User: Here is the target, a bacterial Mth938-like domain-containing protein: MRIDFYSFGEVVINGKKYTSDVIIFPNKVNSSWWRKEGHELNMEDIKGIIEAAPKVLIVGTGAFGYVEVKQEVKEFLKSNNIELIAEPTDKSCKLYNEKFQAEEQVIAALHLTC

And here is the starting nanobody: QVQLQESGGGLVQPGGSLRLSCAASGDISGFLSMGWYRQSPGKQRELVATIFSGGNTRHVYSVKGRFTISRENAKNAWYLQMNSLKPEDTGVYYCHAVDWKAKKSWGQGTQVTVSS

Structure prediction before any mutation:
């Protein structure tokens, strides 16, 4: 899946517009992704990502970078050799497209707003 | 707390095969990942293979094509089939699980020795 455009509160992926937080898998988008704490990424928020067994997880931490990836998530990813890249969402979109074009096993989890 | 018990270790010649088993004391449906680590003498414990709750697997490069992780949900168990064993594979093998709350469970380890 390729990101065509991102701005505050919206992302266009393979020509389709999304206005809620998303997970981008290689061949699909989960547009019903929800986190229990709005500015945190906890273990329970990444179930579908982990089941896909990616090599790289890119976390778009929102327009202002407010989403905190919790320590237990970082430790789990490290122990399973999953590279974590956590950046503000505009930067994360660019990094995702680079990894995707390079045919890396990458998943992006994007928070679209603040 | 779910307890983990390894079995199937032993002494084997180079080129041989072993199958390790990890038996859990309870339902493994609560695990996010189930895996195998090993520790060679003088080295840190390292990941060997993982099977995730959805069935996808990962193997480290050094064992790819020789080792296969699998699981049996009905038996609350997962396995490591080890083929084409090399002396470098010698070490203590630990089964490992992480649940949805990031709680880790470890087995006590089983010795695998690959020697002529």
């Amino acid at each position: 899946m390729r990101i065509d455009f991102y701005s505050f509160g919206e992302v266009v992926i393979n020509g389709k517009k999304y206005t809620s937080d998303v997970i981008i898998f290689p061949n699909k988008v989960n547009s019903s992704w929800w986190r229990k704490e709005g500015h945190e990424l906890n273990m329970e928020d990444i179930k579908g990502i982990i089941e896909a067994a990616p090599k790289v997880l890119i976390v778009g931490t929102g327009a202002f970078g407010y989403v905190e990836v919790k320590q237990e998530v970082k430790e789990f990813l490290k122990s399973n050799n999953i590279e974590l890249i956590a950046e503000p969402t505009d930067k994360s979109c660019k990094l995702y497209n680079e990894k995707f074009q390079a045919e890396e096993q990458v998943i992006a989890a994007l928070h679209l707003t603040c | 707390q779910v307890q983990l018990q390894e079995s199937g270790g032993g002494l084997v010649q180079p080129g041989g095969s072993l199958r390790l088993s990890c038996a859990a004391s309870g339902d493994i449906s609560g695990f996010l990942s189930m895996g195998w680590y090993r520790q060679s003498p003088g080295k840190q414990r390292e990941l060997v293979a993982t099977i995730f709750s959805g069935g996808n697997t990962r193997h480290v490069y050094s064992v790819k094509g020789r080792f296969t992780i699998s699981r049996e949900n009905a038996k609350n168990a997962w396995y490591l089939q080890m083929n084409s064993l090399k002396p470098e594979d010698t070490g203590v093998y630990y089964c490992h699980a992480v649940d949805w709350k990031a709680k880790k469970s470890w087995g006590q380890g089983t010795q695998v020795t690959v020697s002529s």

How does it sit?

Advisor: Nothing here has been made or tested; structures and outcomes alike are computed. Numbering runs sequentially along each chain, not by an antibody scheme.

The nanobody lies against a largely helical patch. Its Leu32, Ser33, Phe52 and Val98 gather around target Phe76, while its CDR3 residues Trp100 and Ala102 reach target Lys47, Met43 and Glu72. Binder Thr50 hydrogen-bonds to target Asn80, and binder Arg58 to nearby backbone.

User: How does a design with serine 53 to tyrosine and tryptophan 100 to aspartate stack up against the start?

Advisor: Far ahead in predicted binding, so it becomes the incumbent. In CDR2, Ser53 hydrogen-bonds to target Glu51; Tyr53 instead lies against Glu51 and Lys47 and bonds to the Lys47 backbone. Asp100 only grazes the lysine that Trp100 rests on. Covering those long target side chains with a ring may help, but the edits' shares can't be separated.

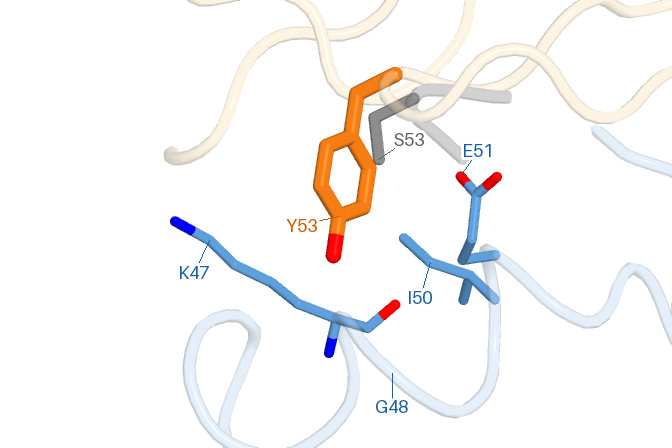
Serine 53 to tyrosine beside target Lys47, Ile50 and Glu51, with the old side chain gray, the new one orange and the target blue. These views use one predicted model apiece and draw its polar contacts as dashes; the text counts only contacts that most of the models share.

User: Does phenylalanine 52 to tyrosine make the binder stickier?

Advisor: No, it is predicted to be far less sticky. In the incumbent, this CDR2 ring contacts target Glu51, Ala53 and Asn80; with tyrosine, no reliable pose emerges. The added hydroxyl may be hard to accommodate in a snug site.

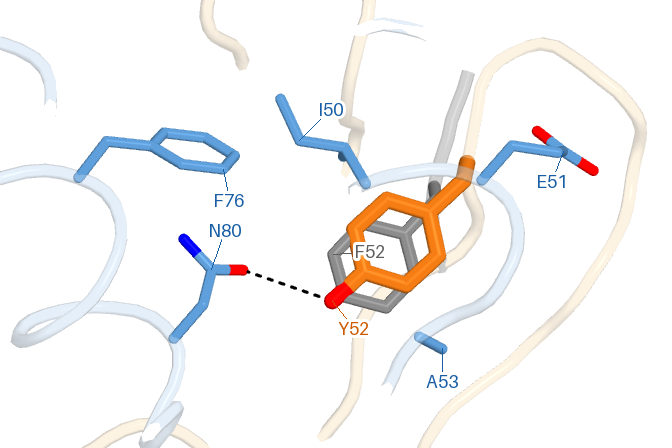
Phenylalanine 52 to tyrosine near target Ile50, Ala53 and Asn80.

User: True or false: with arginine 58 to leucine, the binder no longer binds as well as the incumbent.

Advisor: True, predicted binding is much weaker. Arg58, in CDR2, hydrogen-bonds to the backbone of target Pro54, Asn80 and Asn81. Leucine is shorter, has no side-chain donors and just brushes Asn80, which probably explains the loss.

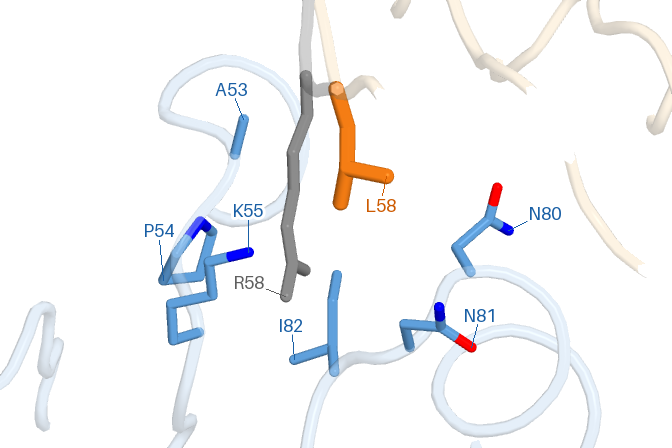
Arginine 58 to leucine near target Pro54, Asn80 and Asn81.

User: Is serine 33 to tyrosine, with aspartate 100 to leucine, worth pursuing?

Advisor: No, it is expected to bind far worse. Ser33, in CDR1, touches target Phe76 and bonds to Asn80, while Asp100 makes only glancing contact. The variant has no dependable placement. Tyrosine may crowd the serine's space, though either edit could be responsible.

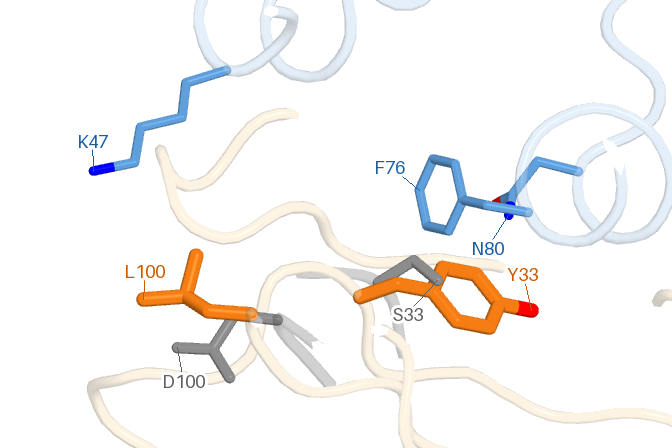
Serine 33 to tyrosine and aspartate 100 to leucine, with target Lys47, Phe76 and Asn80.

User: Where do asparagine 56 to glycine and lysine 104 to threonine leave the binder?

Advisor: Roughly level in predicted binding, so the incumbent stays. Gly56 gives up CDR2 hydrogen bonds to target Glu51, and Thr104 loses a CDR3 bond to target Ser79. Those bonds seem dispensable, or are offset by binder Phe52 gaining contact with target Phe76.

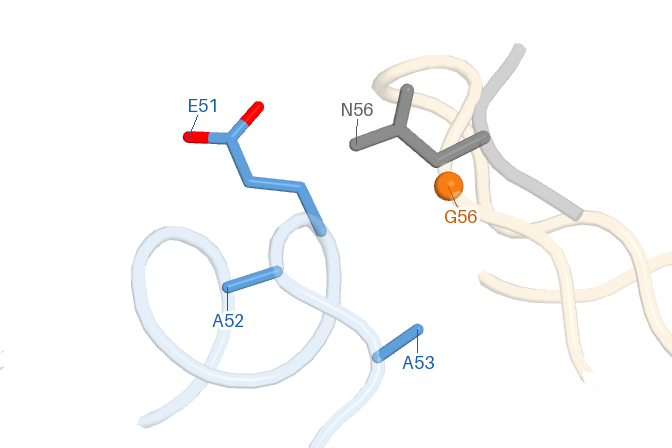
Asparagine 56 to glycine beside target Glu51, Ala52 and Ala53.

User: Is it stickier with phenylalanine 52 to serine and lysine 104 to leucine?

Advisor: No, far less sticky by prediction. Phe52's packing and Lys104's bond to target Ser79 give way to an unresolved pose. Since the previous design tolerates losing that lysine, I suspect serine leaves too little nonpolar bulk at 52, but neither edit is isolated.

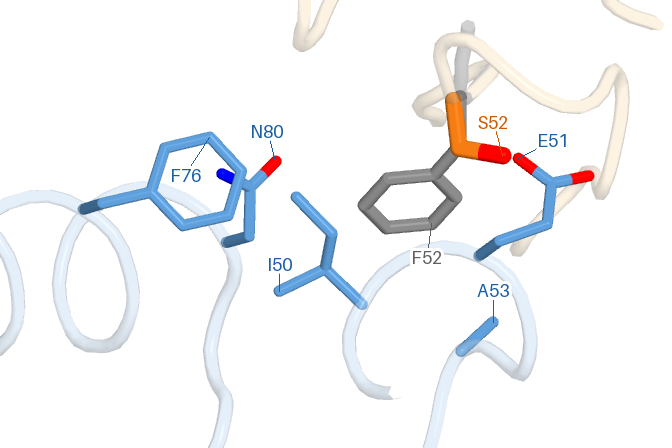
Phenylalanine 52 to serine, overlaid on the earlier design's pose, near target Ile50, Ala53 and Asn80.

User: True or false: phenylalanine 52 to leucine, with tyrosine 53 to phenylalanine, weakens binding.

Advisor: False; modelled binding is about the same, and the incumbent stays. Leu52 settles against target Ile50 and Asn80. Phe53 still covers target Lys47 and Glu51 but lacks the backbone bond. Binder Lys101 gains a salt bridge to target Glu44, while binder Ser33 and Tyr37 lose hydrogen bonds, so the changes may cancel.

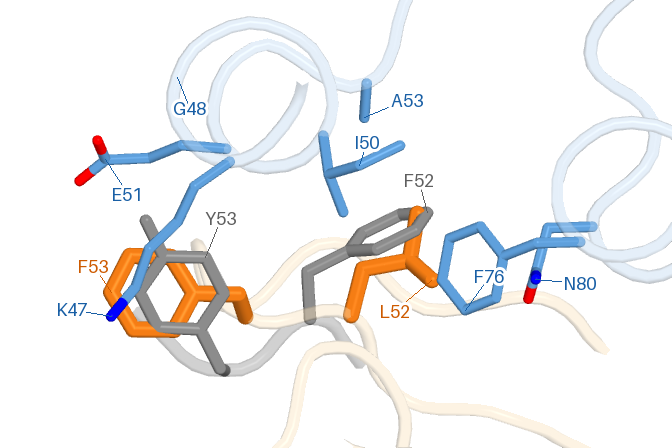
Phenylalanine 52 to leucine and tyrosine 53 to phenylalanine, with target Lys47, Ile50, Glu51 and Asn80.

User: Is isoleucine 28 to valine, with phenylalanine 52 to leucine, worth pursuing?

Advisor: Yes, it is predicted to bind better and becomes the incumbent. Position 28, in CDR1, has no lasting target contact with either residue. Leu52 again trades target Glu51 and Ala53 for Ile50, a natural nonpolar partner, and binder Asp100 now meets target Glu44, backbone bonding to backbone. That seating may help, though the gain belongs to the pair.

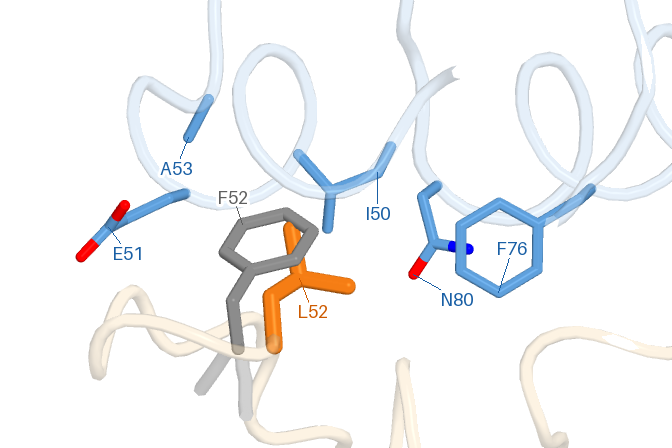
Phenylalanine 52 to leucine near target Ile50, Phe76 and Asn80.

User: How do leucine 52 to tyrosine and lysine 104 to glutamate compare with that incumbent?

Advisor: Behind it in predicted binding. Tyr52 spreads over target Ile50, Glu51 and Ala53, and Glu104 bonds to target Ser79, where the lysine now has no stable contact. But the pose shifts and binder Asp100 loses its bond to target Glu44, which may outweigh the additions.

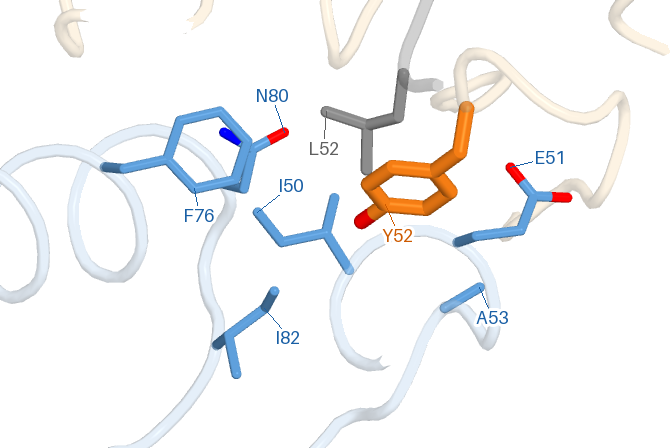
Leucine 52 to tyrosine near target Ile50, Glu51 and Ala53.

User: Do glycine 30 to serine and leucine 52 to tyrosine make it stickier?

Advisor: No, it is computed to be much less sticky. Gly30, in CDR1, has no consistent target contact, whereas Leu52 sits against target Ile50 and Asn80. The variant finds no convincing pose; tyrosine is the likelier cause, given its earlier showing.

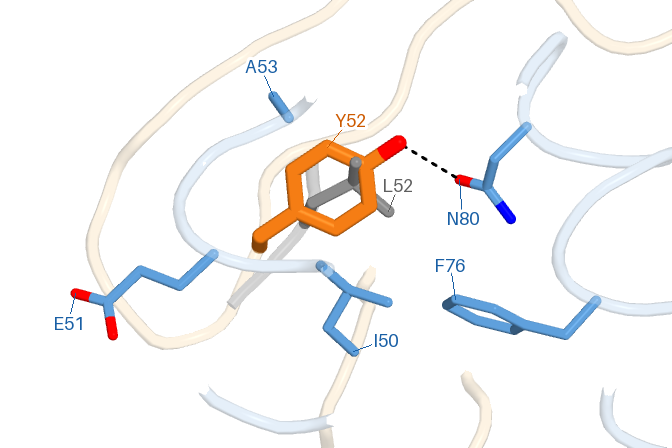
Leucine 52 to tyrosine beside target Ile50, Phe76 and Asn80.

User: True or false: leucine 52 to tyrosine alone weakens binding.

Advisor: True, and greatly, according to the prediction. Leucine's fit against target Ile50 and Asn80 is replaced by no trustworthy arrangement. Tyrosine therefore suffices for a large loss without the edit at 30.

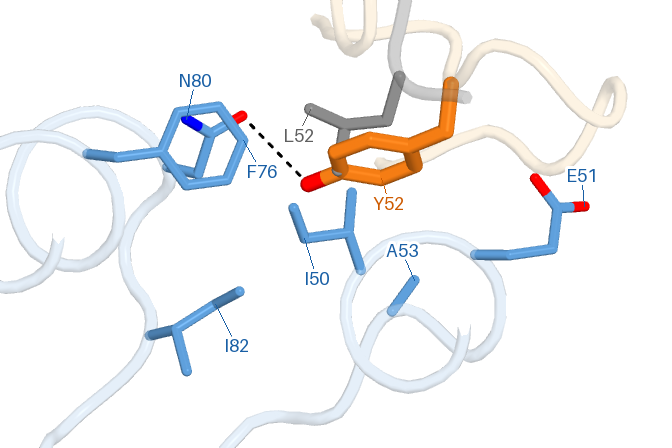
Leucine 52 to tyrosine among target Ile50, Asn80 and Ile82.

User: Is lysine 104 to glutamate worth pursuing by itself?

Advisor: No, predicted binding is far worse. Neither side chain holds a target contact, but binder Asp100 and Lys101 lose contacts with target Glu44. Reversing the charge may unsettle CDR3 near that acidic residue. The contacts don't explain why the loss is milder alongside Tyr52.

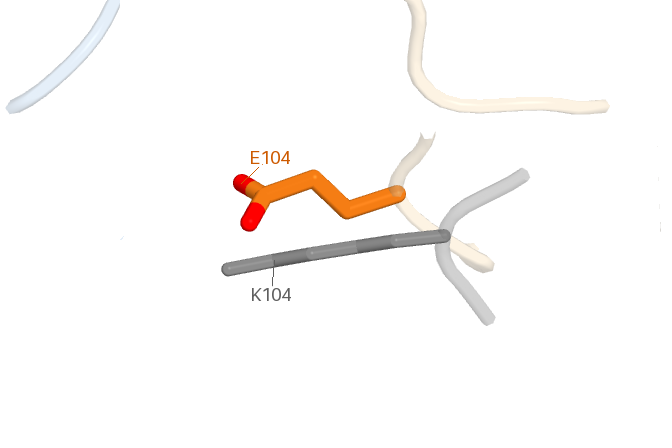
Lysine 104 to glutamate, with no target residue close enough to draw.

User: How does tyrosine 53 to leucine stack up?

Advisor: Ahead in predicted binding, making it the new incumbent. Leucine lies against target Lys47 and Glu51 just as tyrosine does, so the contacts don't explain the gain. Their side-chain stems offer nonpolar surface, which apparently needs neither a ring nor a hydroxyl as a partner.

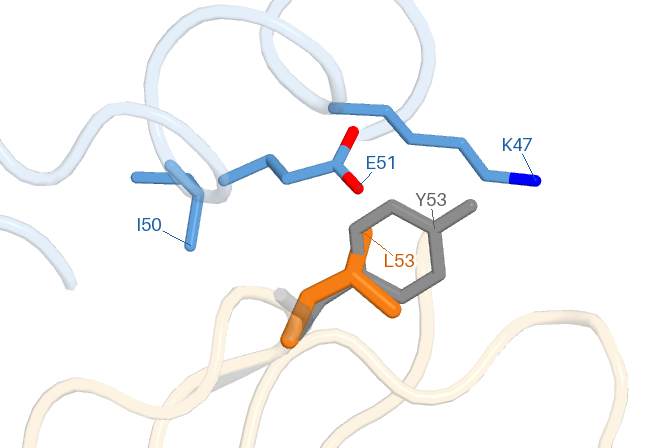
Tyrosine 53 to leucine beside target Lys47, Ile50 and Glu51.

User: Is it stickier with phenylalanine 31 to valine and leucine 52 to tyrosine?

Advisor: No, it is expected to be far less sticky. Position 31, in CDR1, has no regular target contact either way. Tyr52 keeps target Ile50 but swaps Asn80 for Ala53. The pose moves, and the bond from binder Asp100 to target Glu44 disappears, suggesting that tyrosine displaces the binder.

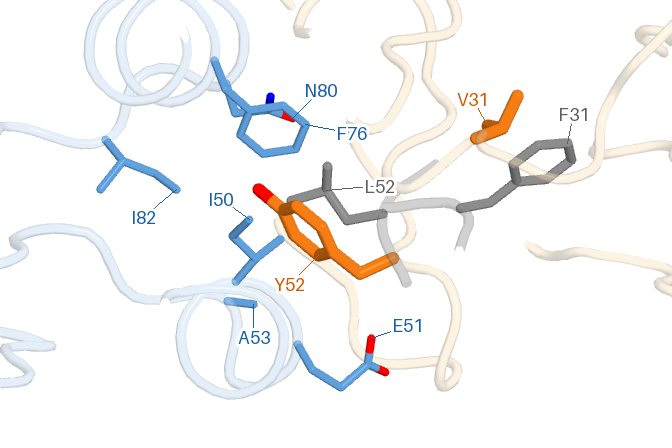
Leucine 52 to tyrosine, in the design with phenylalanine 31 to valine, near target Ile50, Ala53 and Asn80.

User: True or false: with Leu53 now in place, leucine 52 to tyrosine alone weakens binding.

Advisor: True, predicted binding falls sharply. Leu52 contacts target Ile50 and Asn80, while the tyrosine design has no clear pose. A smaller neighbor apparently doesn't make room for it.

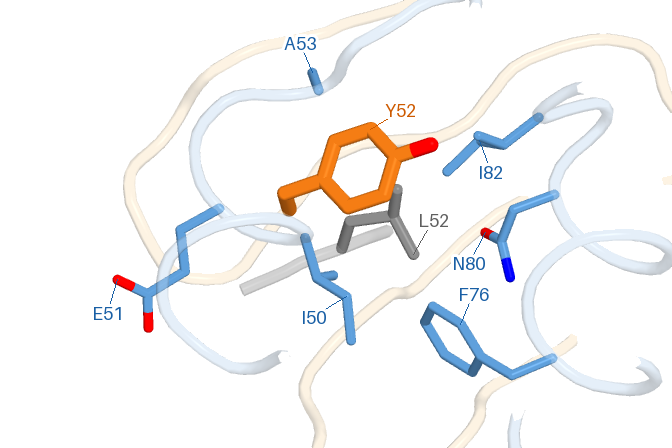
Leucine 52 to tyrosine near target Ile50, Ala53 and Phe76.

User: Is arginine 58 to tyrosine, with alanine 102 to methionine, worth pursuing?

Advisor: No, it is modelled to bind much worse. Arg58 bonds to the target's Asn80 backbone, and Ala102 nestles against target Met43 and Glu72. The variant cannot be placed reliably. Losing arginine's reach or overfilling alanine's space could each account for that.

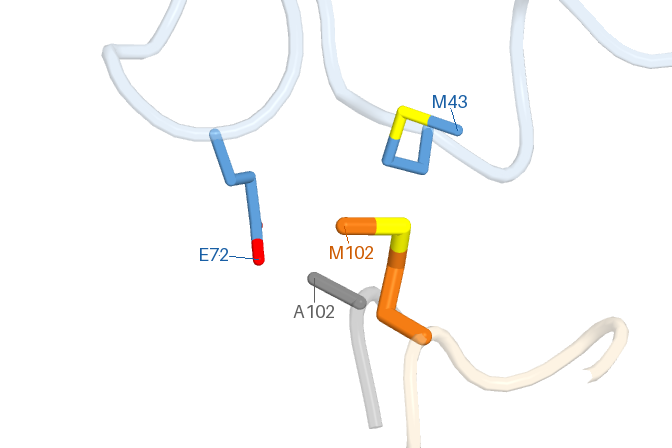
Alanine 102 to methionine beside target Met43 and Glu72.

User: How do leucine 52 to tyrosine and asparagine 56 to glycine compare with the incumbent?

Advisor: Behind it in predicted binding. Tyr52 covers target Ile50, Glu51 and Ala53, while Gly56 only skims the Ala53 that asparagine rests on. Binder Asp100 and Lys101 lose their bond and salt bridge to target Glu44. Glycine may free some room, since the loss is smaller than with tyrosine alone.

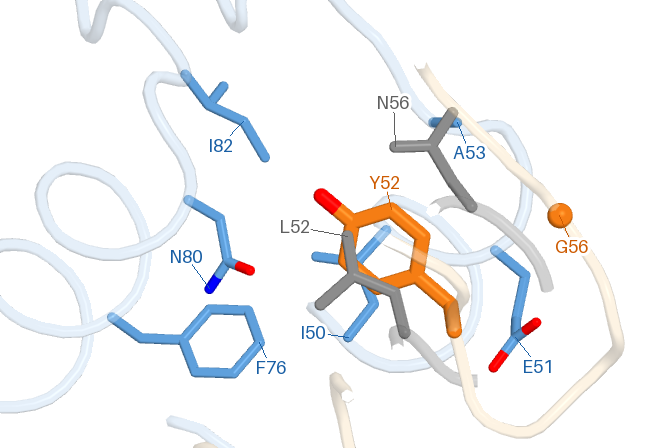
Leucine 52 to tyrosine, in the design with asparagine 56 to glycine, near target Ile50, Glu51 and Ala53.

User: Which design is best overall?

Advisor: The one carrying isoleucine 28 to valine, phenylalanine 52 to leucine, serine 53 to leucine and tryptophan 100 to aspartate: QVQLQESGGGLVQPGGSLRLSCAASGDVSGFLSMGWYRQSPGKQRELVATILLGGNTRHVYSVKGRFTISRENAKNAWYLQMNSLKPEDTGVYYCHAVDDKAKKSWGQGTQVTVSS

It is predicted to bind far better than the start, with moderate confidence in its interface.

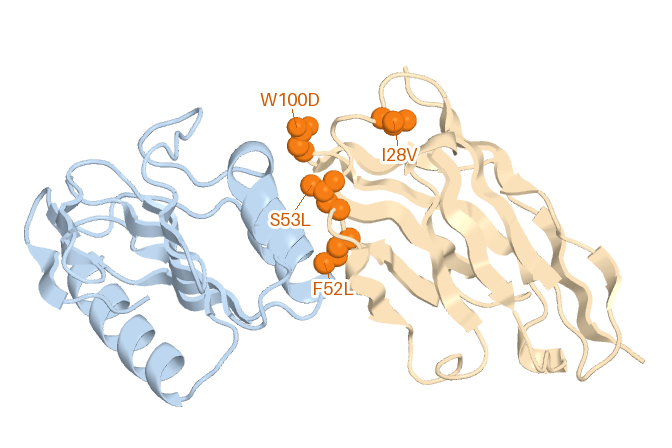
The whole final complex, with the target pale blue, the binder pale orange and side chains that differ from the start as orange spheres.

User: What does this target want from a binder?

Advisor: The predictions favor nonpolar side chains in CDR2: leucine at 52 against target Ile50 and Asn80, with phenylalanine also workable, and leucine at 53 across target Lys47 and Glu51. Binder Leu32, Ser33 and Val98 cover target Phe76. Binder Thr50 and Arg58 hydrogen-bond to target Asn80, and the arginine's long reach appears important. In CDR3, Asp100 and Lys101 engage target Glu44, while Ala102 fits beside target Met43 and Glu72.

They disfavor tyrosine at binder position 52 in every setting tried, leucine at 58 and glutamate at 104. Serine at 52, tyrosine at 33 or 58, leucine at 100 or 104 and methionine at 102 also warrant caution, though each appears only in a pair of edits.